Target, a bacterial YdhG-like domain-containing protein: MAERRKTCTVPTTTRAARFRPGKDEQAPKSSTIDDYIASFPEDVQVILKKVRKSIRKVLPKAEEKIKYGMPALMLDERHAVYFAAWKRHIGLYPIYRSDDPIEEALEPYRDAKDTIKFPLNAPIPYALIERIVAHVAKRR

Starting antibody Fv: VH: QVQLVESGGGVVQPGRSLRLSCAASGFDLGKVQAHWVRQAPGKGLEWVALIYFDRNRKYYSDSVKGRFTISRDNSKNTLYLQLKSLRPDDTAVYYCVGVTLGEGGKPKDHWGQGTLVTVSS VL: DIQMTQSPSSLSASIGDRVTITCRASRHIDNSLNWYQHKPGRAPKLLIYEASALAAGVPSRFSGSGSGTDFTFTISSLQPEDFATYYCQQIDDNPQAFGGGTKVDIK

Predicted complex (target, then binder):
């Protein structure tokens, strides 16, 4: 499981598209979500790609960054949605509690006040992730 | 019980080299974003270098690019900073910093206590 | 590269005073800004991340605000243990950068 980190797959053209692994001592100025995903086992990579795709479906123009060591998609200059893979789950942050009916669907996945966890040993509910992101974007 | 311990500082003449080490315990250094930060006497904090967990993604401040090399040995859970072509203005306390993700995905920084590098004739 | 301009470079204040420190980024950095406290003889400590979120265990008298290029750090009622130097740090792009620091002396 190589540390193969490759290719920017963002909708916008990036200068990183000309990057060659193993050639440069200093990579492009910013790390990418592709690089983050590539650092995990193959089965987790598939899940992370689908999580990313689900978020981007709702936020097709959101800027992608790596902040604090994890993927961030910027809703605006003040707000982001983060996702990360952990040993036993996928985390999504911050998902604040609300009076919206979506909260009932979130309850099986709540762990802390503003955290959603999706266990890796169960199917990941990608359609729910889309609903969550749409909800967060509307309420910001 | 996370701990970072720096070592390898000392007094050296200009033009010489040093290698700083940072031994980590309580977390896997290969799974986090790790930094070196320095503070010259009477000056503020200066970001020096960063390595992501992939070992191919390294970033340097302009003041050290081409002279310093950040690296990591995962079998020893240790971060390194190779300092070459040292100048008097590289004199500083060098801190090792690891950033982990705490409860709820919130960042938690961990700093060592620093190791002093003095470059003088 | 992104330069961070922090002001003031130093200040003196009395216990109970409201203290305000500013940072300006040379270009837009969204909310990608941290604030640190650095006391003599200790390692720096993260107080605020994402411009306004308090790190765990940080007293509520500390706060941060702003986005884009202009950021403010506030201590609402200065305490004796707040004697320290404070730094902002942009983490939006590499190379990352700290502000020049603000030394807070208690009268």
């Amino acid at each position: 499981m190589a540390e193969r980190r490759k290719t920017c797959t963002v909708p916008t053209t990036t200068r990183a598209a000309r990057f060659r692994p193993g050639k440069d001592e200093q990579a492009p100025k910013s790390s990418t979500i592709d690089d983050y995903i590539a650092s995990f086992p193959e089965d987790v990579q598939v899940i992370l790609k689908k999580v990313r795709k689900s978020i981007r479906k709702v936020l097709p123009k959101a800027e992608e960054k790596i902040k604090y060591g994890m993927p961030a998609l910027m809703l605006d200059e003040r707000h982001a949605v983060y996702f990360a893979a952990w040993k036993r789950h996928i985390g999504l942050y911050p998902i604040y509690r609300s009076d919206d009916p979506i909260e009932e669907a979130l309850e099986p996945y709540r762990d802390a006040k503003d955290t959603i966890k999706f266990p890796l040993n169960a199917p990941i509910p990608y359609a729910l992730i889309e609903r969550i992101v749409a909800h967060v974007a509307k309420r910001r | 019980q996370v701990q970072l311990v720096e070592s390898g500082g000392g007094v050296v003449q200009p033009g010489r080299s040093l290698r700083l080490s940072c031994a980590a315990s309580g977390f896997d250094l290969g799974k986090v974003q790790a930094h070196w930060v320095r503070q010259a006497p009477g000056k503020g904090l200066e970001w020096v270098a960063l390595i992501y967990f992939d070992r191919n993604r390294k970033y340097y401040s302009d003041s050290v690019k081409g002279r310093f090399t950040i690296s990591r040995d995962n079998s020893k859970n240790t971060l390194y900073l190779q300092l070459k072509s040292l100048r008097p203005d590289d004199t500083a306390v060098y801190y090792c910093v690891g950033v982990t993700l705490g409860e709820g995905g919130k960042p938690k920084d961990h700093w060592g206590q620093g190791t002093l590098v003095t470059v003088s004739s | 590269d992104i330069q961070m301009t922090q002001s003031p470079s130093s200040l003196s204040a009395s216990i109970g005073d409201r203290v305000t420190i500013t940072c300006r980024a040379s270009r837009h950095i969204d909310n990608s800004l941290n604030w640190y406290q650095h006391k003599p003889g200790r390692a720096p400590k993260l107080l605020i991340y994402e411009a306004s979120a308090l790190a765990a265990g940080v007293p509520s008298r500390f706060s941060g605000s702003g986005s884009g290029t202009d950021f403010t750090f506030t201590i609402s009622s200065l305490q004796p243990e707040d004697f320290a130097t404070y730094y902002c740090q942009q983490i939006d792009d590499n190379p990352q950068a700290f502000g020049g620091g603000t030394k807070v002396d208690i009268k």

The starting site centred on the target's Y68, which lay against both antibody chains. The heavy chain also reached M70, W86, a loop around A27 and a helix carrying D35, Y36 and S39, while the light chain met K65, K67, E77 and R78.

Numbering is sequential along each chain. Antibody residues are marked heavy-chain or light-chain, and all others are the target's. Every structure and outcome here was computed, not measured.

Round 1 changed heavy-chain R to M at position 57 and K to Q at 58, plus light-chain D to G at 30. The arginine had formed a salt bridge with D35, the lysine had grazed Q26 and A27, and the aspartate had paired with K65. Together, the edits weakened predicted binding. Methionine still touched D35, but both salt bridges were gone and glycine hardly reached E77, losses that may have added up.

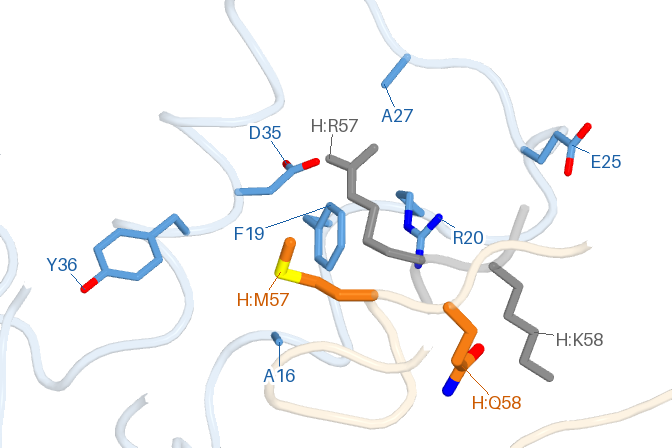
Heavy-chain R to M at 57 and K to Q at 58 near R20, A27 and D35, with old side chains gray, new ones orange and target residues blue. The close-ups each come from a single predicted structure, whose polar contacts are dashed; some don't hold up in repeat predictions, and the text doesn't count them.

Round 2 changed heavy-chain F to P at position 53 and D to G at 54, plus light-chain I to T at 91. The phenylalanine had rested on Y36 and S39, the aspartate had no steady partner, and the isoleucine had touched Y68. Honestly, this mutant looked like a step backward in the model. Neither proline nor threonine kept those contacts, and glycine only brushed S39, but no one edit could be blamed.

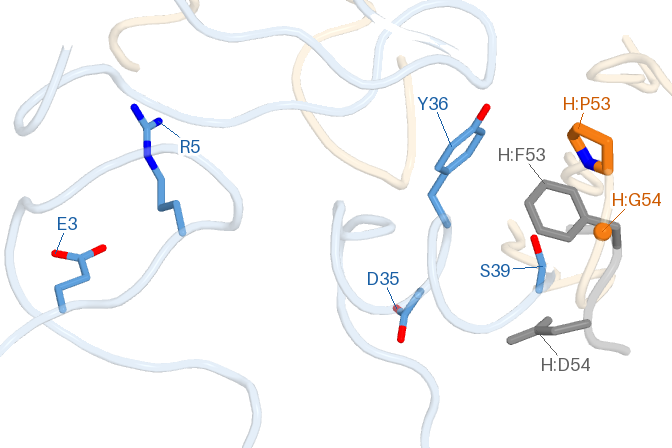
Heavy-chain F to P at 53 and D to G at 54 near D35, Y36 and S39.

Round 3 changed heavy-chain G to F at position 105, plus light-chain E to R at 50 and N to M at 94. The glycine had skimmed M70, W86 and Y93, the glutamate had hydrogen-bonded to Y68 and Y82, and the asparagine had grazed K29 and S30. From what the model said, this likely diminished binding. Phenylalanine settled against M70, Y82 and Y93, but arginine lost Y82 and may have been unwelcome near the positive K67.

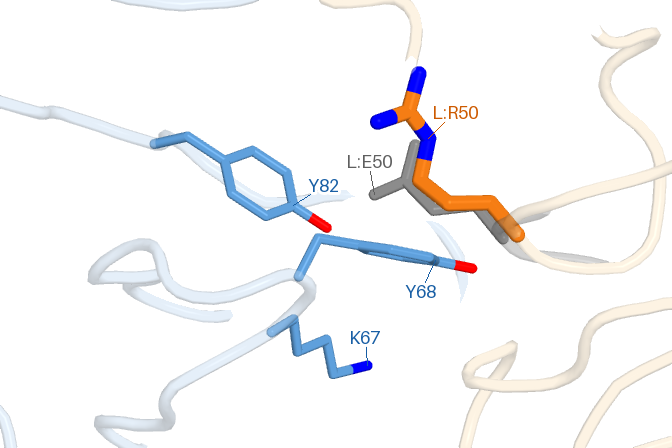
Light-chain E to R at 50 near K67, Y68 and Y82.

Round 4 made one edit, heavy-chain L to Y at position 101, where leucine had nestled among Y68, M70 and W86 from CDR-H3. Following it, the complex showed severely impaired predicted binding. The model could no longer place the antibody reliably, suggesting that this spot was particular about side-chain size and shape.

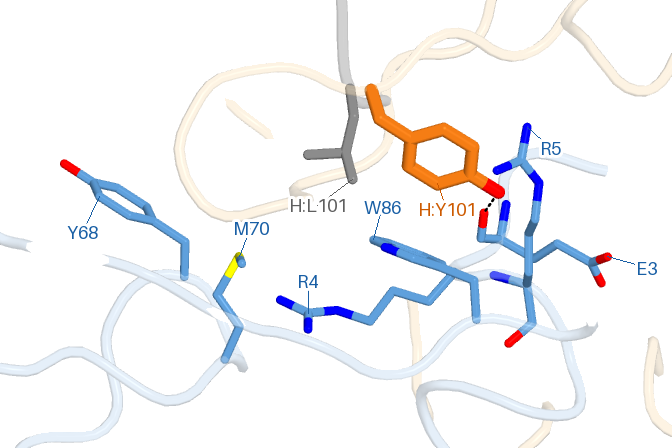
Heavy-chain L to Y at 101 near Y68, M70 and W86.

Round 5 combined heavy-chain R to M at position 57 and K to Q at 58 with light-chain D to S at 30, again replacing the partners of D35 and K65. In the model, this probably made no difference to binding. Serine lay against E77, and the antibody shifted to meet I66. Only serine versus glycine separated this from round 1, so keeping a small side chain there seemed to matter more than keeping the charge.

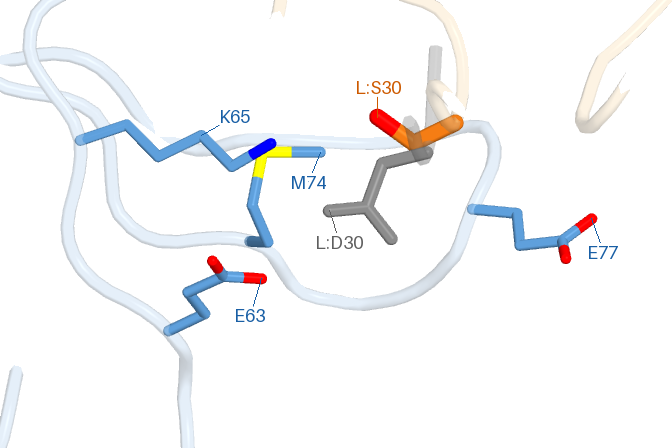
Light-chain D to S at 30 near E63, K65 and E77.

Round 6 changed heavy-chain Y to N at position 59 and L to A at 101, plus light-chain N to G at 31. The tyrosine had lain along A27 to K29, the leucine had touched Y68, M70 and W86, and the asparagine had hydrogen-bonded to K67, E77 and R78. The variant was predicted to be far less able to bind. No dependable pose emerged, perhaps because several anchors shrank at once.

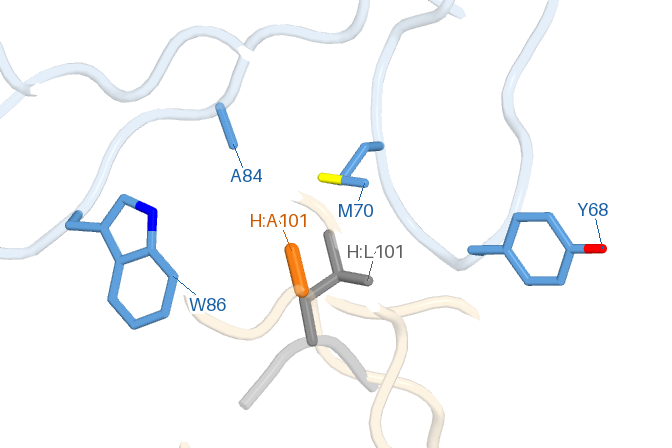
Heavy-chain L to A at 101 near Y68, M70 and W86.

Round 7 changed only light-chain N to H at position 31, the CDR-L1 residue bonded to K67 and the backbone of E77 and R78. This sharply weakened predicted binding. Again the antibody's placement was uncertain. Asparagine's compact amide both donates and accepts hydrogen bonds, and a ring probably could not reproduce its geometry.

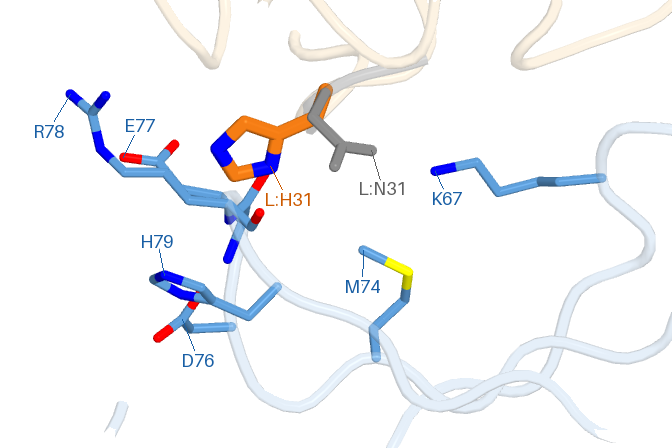
Light-chain N to H at 31, laid onto the earlier pose, near K67, E77 and R78.

Round 8 changed heavy-chain Y to Q at position 52, F to P at 53 and R to M at 57, residues that had touched S31, Y36 with S39, and A27 with D35, respectively. The mutant looked like a wash in the prediction. Glutamine hydrogen-bonded to S31, proline had no steady contact, and methionine met P28. Gains and losses may have cancelled, leaving the starting design as the running best.

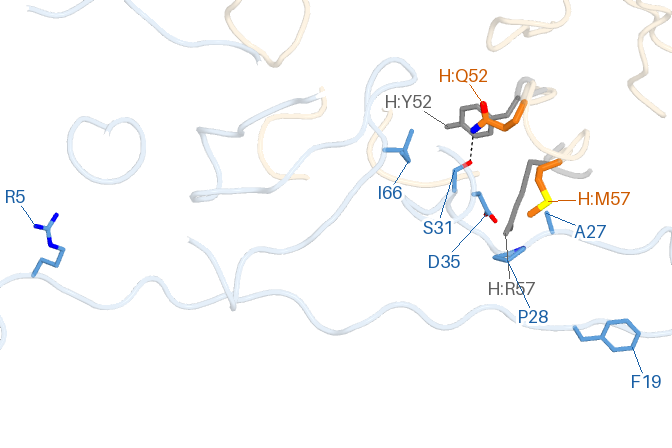
Heavy-chain R to M at 57 and Y to Q at 52 near P28, S31 and D35.

Round 9 changed heavy-chain F to Q at position 53 and D to N at 54, plus light-chain D to N at 93. Of these, only the phenylalanine had made firm contact, with Y36 and S39. By the model's account, the edits likely had no effect on binding. Glutamine just brushed Y36 and G69, while the heavy-chain asparagine reached S39. The aromatic ring seemed dispensable.

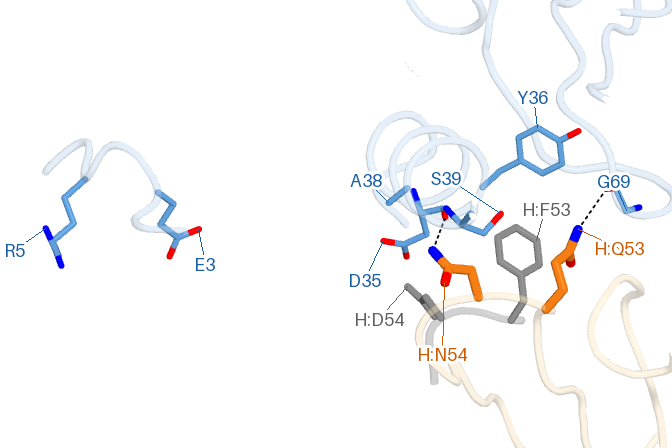
Heavy-chain F to Q at 53 and D to N at 54 near Y36, S39 and G69.

Round 10 tried heavy-chain F to P at position 53 alone, removing the ring from Y36 and S39. Afterwards, the complex showed improved predicted binding, and this became the running best. The pose shifted, but proline had no steady target contact, so the contacts did not explain the gain. It may have stiffened CDR-H2 in a useful shape.

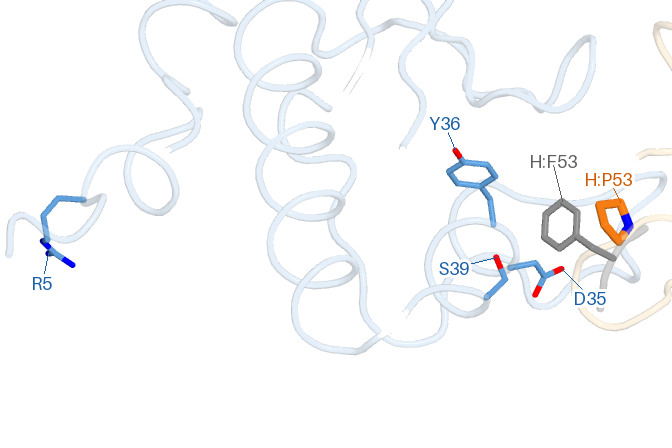
Heavy-chain F to P at 53 near D35, Y36 and S39.

Round 11 changed heavy-chain E to D at position 103 and G to M at 105, plus light-chain A to N at 53. The glutamate had sat near the like-charged D111, the glycine had grazed M70 and Y93, and the alanine had no steady partner. The model suggested that this probably improved binding greatly, and all three edits were carried forward.

Aspartate hydrogen-bonded to T115 and the backbone of D114, despite the latter's matching charge. Methionine lay against Y68, M70, Y82 and Y93, a greasy, aromatic patch suited to a flexible nonpolar side chain. Asparagine made no steady contact. The heavy-chain pair therefore seemed the likelier cause, though neither was tested alone.

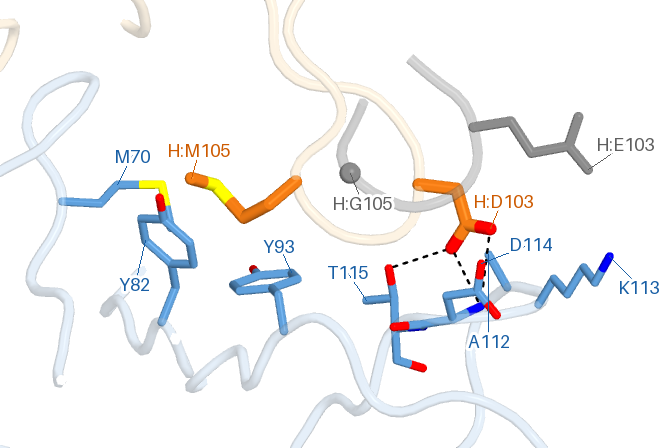
Heavy-chain E to D at 103 and G to M at 105 near M70, Y93, D114 and T115, with the old binder laid onto the new pose.

Round 12 changed heavy-chain Y to Q at position 52, D to N at 54 and R to I at 55. The tyrosine had by now moved against I66 and G69, and the other two touched S39. The variant was predicted to be better able to bind, and became the running best. Glutamine made only light contact, asparagine hydrogen-bonded to the backbone of A85 and met W86, and isoleucine rested on Y36, S39 and F40. Covering that aromatic surface with a nonpolar side chain plausibly helped.

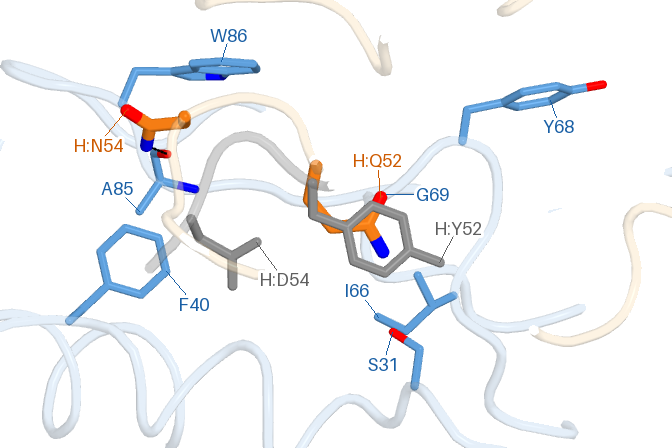
Heavy-chain Y to Q at 52 and D to N at 54 near I66, A85 and W86.

Round 13 changed heavy-chain Q to F at position 52, plus light-chain E to L at 50 and D to W at 92. The glutamine had brushed I66 and its surroundings, the glutamate had bonded to K67 and Y68, and the aspartate had paired with K29. These edits greatly weakened predicted binding. Phenylalanine met I66 and G69, and tryptophan met K65, but leucine scarcely reached Y68. The nonpolar contacts apparently could not repay the lost salt bridges.

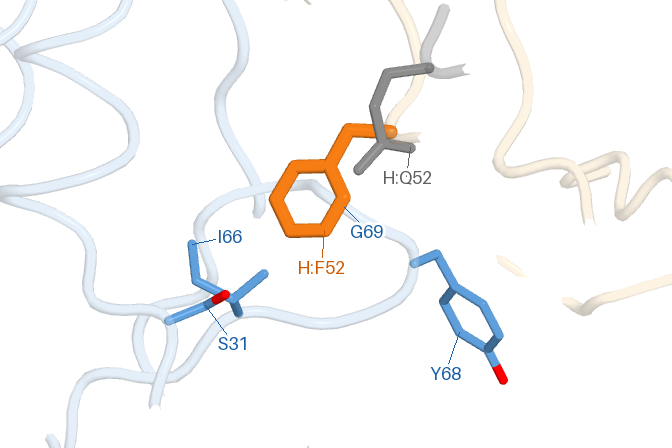
Heavy-chain Q to F at 52 near I66, Y68 and G69.

Round 14 changed heavy-chain P to S at position 53 and L to R at 101, plus light-chain R to Q at 27. The old residues had touched G69, Y68 and Q26, respectively. In the model, this mutant looked like a big step backward. Serine and glutamine lost their contacts, while the new arginine lay against Y68, M70 and Y82. A charge in that nonpolar setting may have been costly, consistent with the earlier failures to replace this leucine.

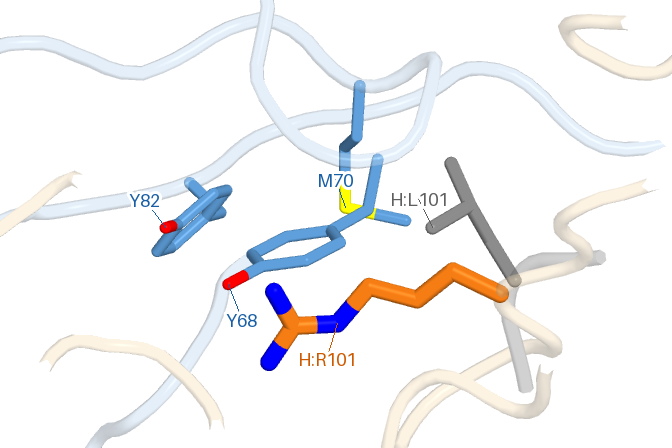
Heavy-chain L to R at 101 near Y68, M70 and Y82, with the old binder laid onto the new pose.

Round 15 changed heavy-chain K to V at position 31 and M to Y at 105, plus light-chain D to K at 93. The lysine had touched W86, the methionine M70, Y82, Y93 and P94, and the aspartate K29 and S30. According to the model, this likely diminished binding severely. The antibody adopted a different pose, with valine off the target, tyrosine missing M70 and Y82, and the new lysine near the like-charged K65. Any of these could have contributed.

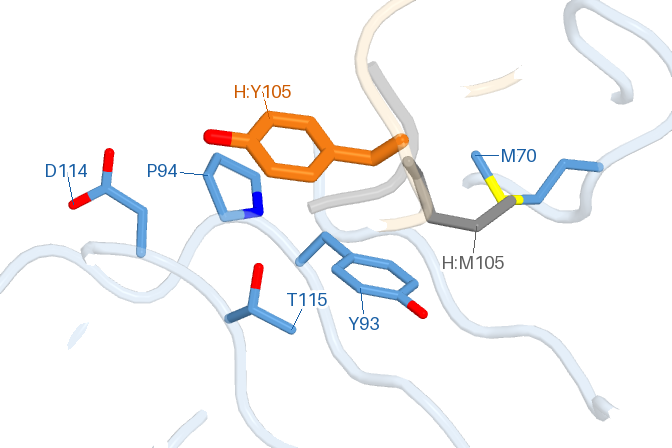
Heavy-chain M to Y at 105 near M70, Y93 and P94, with the old binder laid onto the new pose.

Round 16 changed heavy-chain I to W at position 55 and Y to L at 59, plus light-chain E to Y at 50. The isoleucine had covered Y36, S39 and F40, the tyrosine had hydrogen-bonded to the backbone of S30, and the glutamate had held K67 and Y68. The resulting complex showed badly impaired predicted binding. Tryptophan spread across more of the target, but the replaced residues' bonds to S30, K67 and Y68 vanished, probably outweighing the extra coverage.

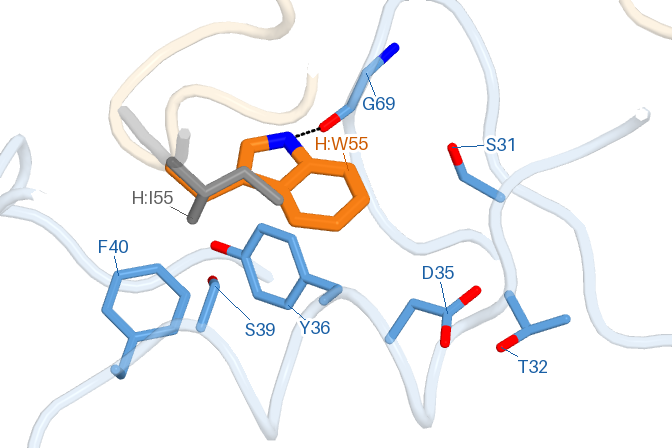
Heavy-chain I to W at 55 near Y36, S39 and F40, with the old binder laid onto the new pose.

Round 17 changed heavy-chain K to V at position 108, plus light-chain D to S at 30 and I to T at 91. The lysine had no steady partner, the aspartate had paired with K23 and K65 near the like-charged E63, and the isoleucine had touched Y68. This probably made no difference to computed binding, and the running best stood. Threonine lost Y68, but serine hydrogen-bonded to K65, and relieving the repulsion from E63 may have offset the missing salt bridges.

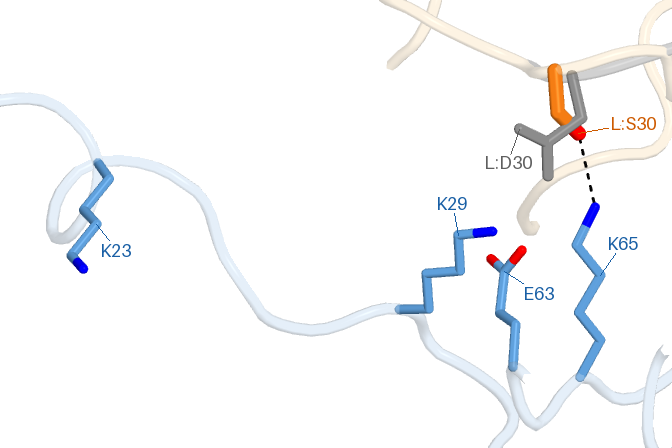
Light-chain D to S at 30 near K23, E63 and K65.

The overall best was the round 12 design, which carried the edits from rounds 10, 11 and 12 and was predicted, with a confidently modelled interface, to bind far better than the start.

Final antibody Fv: VH: QVQLVESGGGVVQPGRSLRLSCAASGFDLGKVQAHWVRQAPGKGLEWVALIQPNINRKYYSDSVKGRFTISRDNSKNTLYLQLKSLRPDDTAVYYCVGVTLGDGMKPKDHWGQGTLVTVSS VL: DIQMTQSPSSLSASIGDRVTITCRASRHIDNSLNWYQHKPGRAPKLLIYEASNLAAGVPSRFSGSGSGTDFTFTISSLQPEDFATYYCQQIDDNPQAFGGGTKVDIK

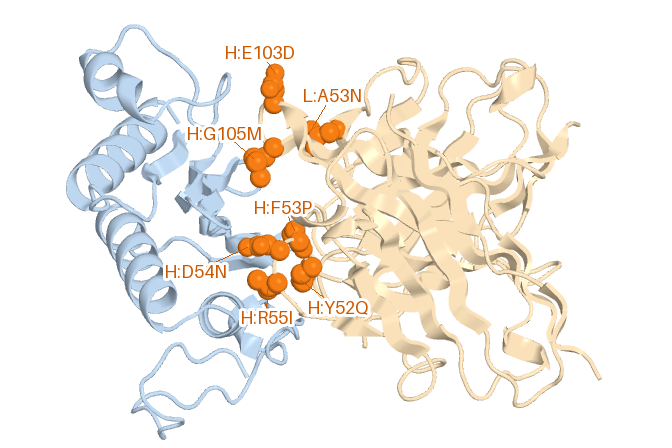
The whole final complex, with the target pale blue, the binder pale orange and side chains that differ from the start as orange spheres.

For this target, the predictions favored medium-sized nonpolar side chains on the aromatic patches: heavy-chain L101 on Y68, heavy-chain M105 against M70, Y82, Y93 and P94, and heavy-chain I55 on Y36 and F40. They also favored proline at heavy-chain 53 and short polar residues nearby, with heavy-chain N54 reaching A85 and heavy-chain D103 pairing with K113. On the light chain, they favored asparagine at 31 for the backbone of E77, and acids at 50, 92 and 93 facing K67, K29 and S30. Light-chain 30 tolerated serine.

The clearest edits to avoid, each predicted to be damaging alone, were tyrosine at heavy-chain 101 and histidine at light-chain 31. Combined edits also argued, less directly, against large rings at heavy-chain 55 and 105, losing heavy-chain Y59, and swapping the light-chain acids at 50, 92 and 93 for greasy or positive residues.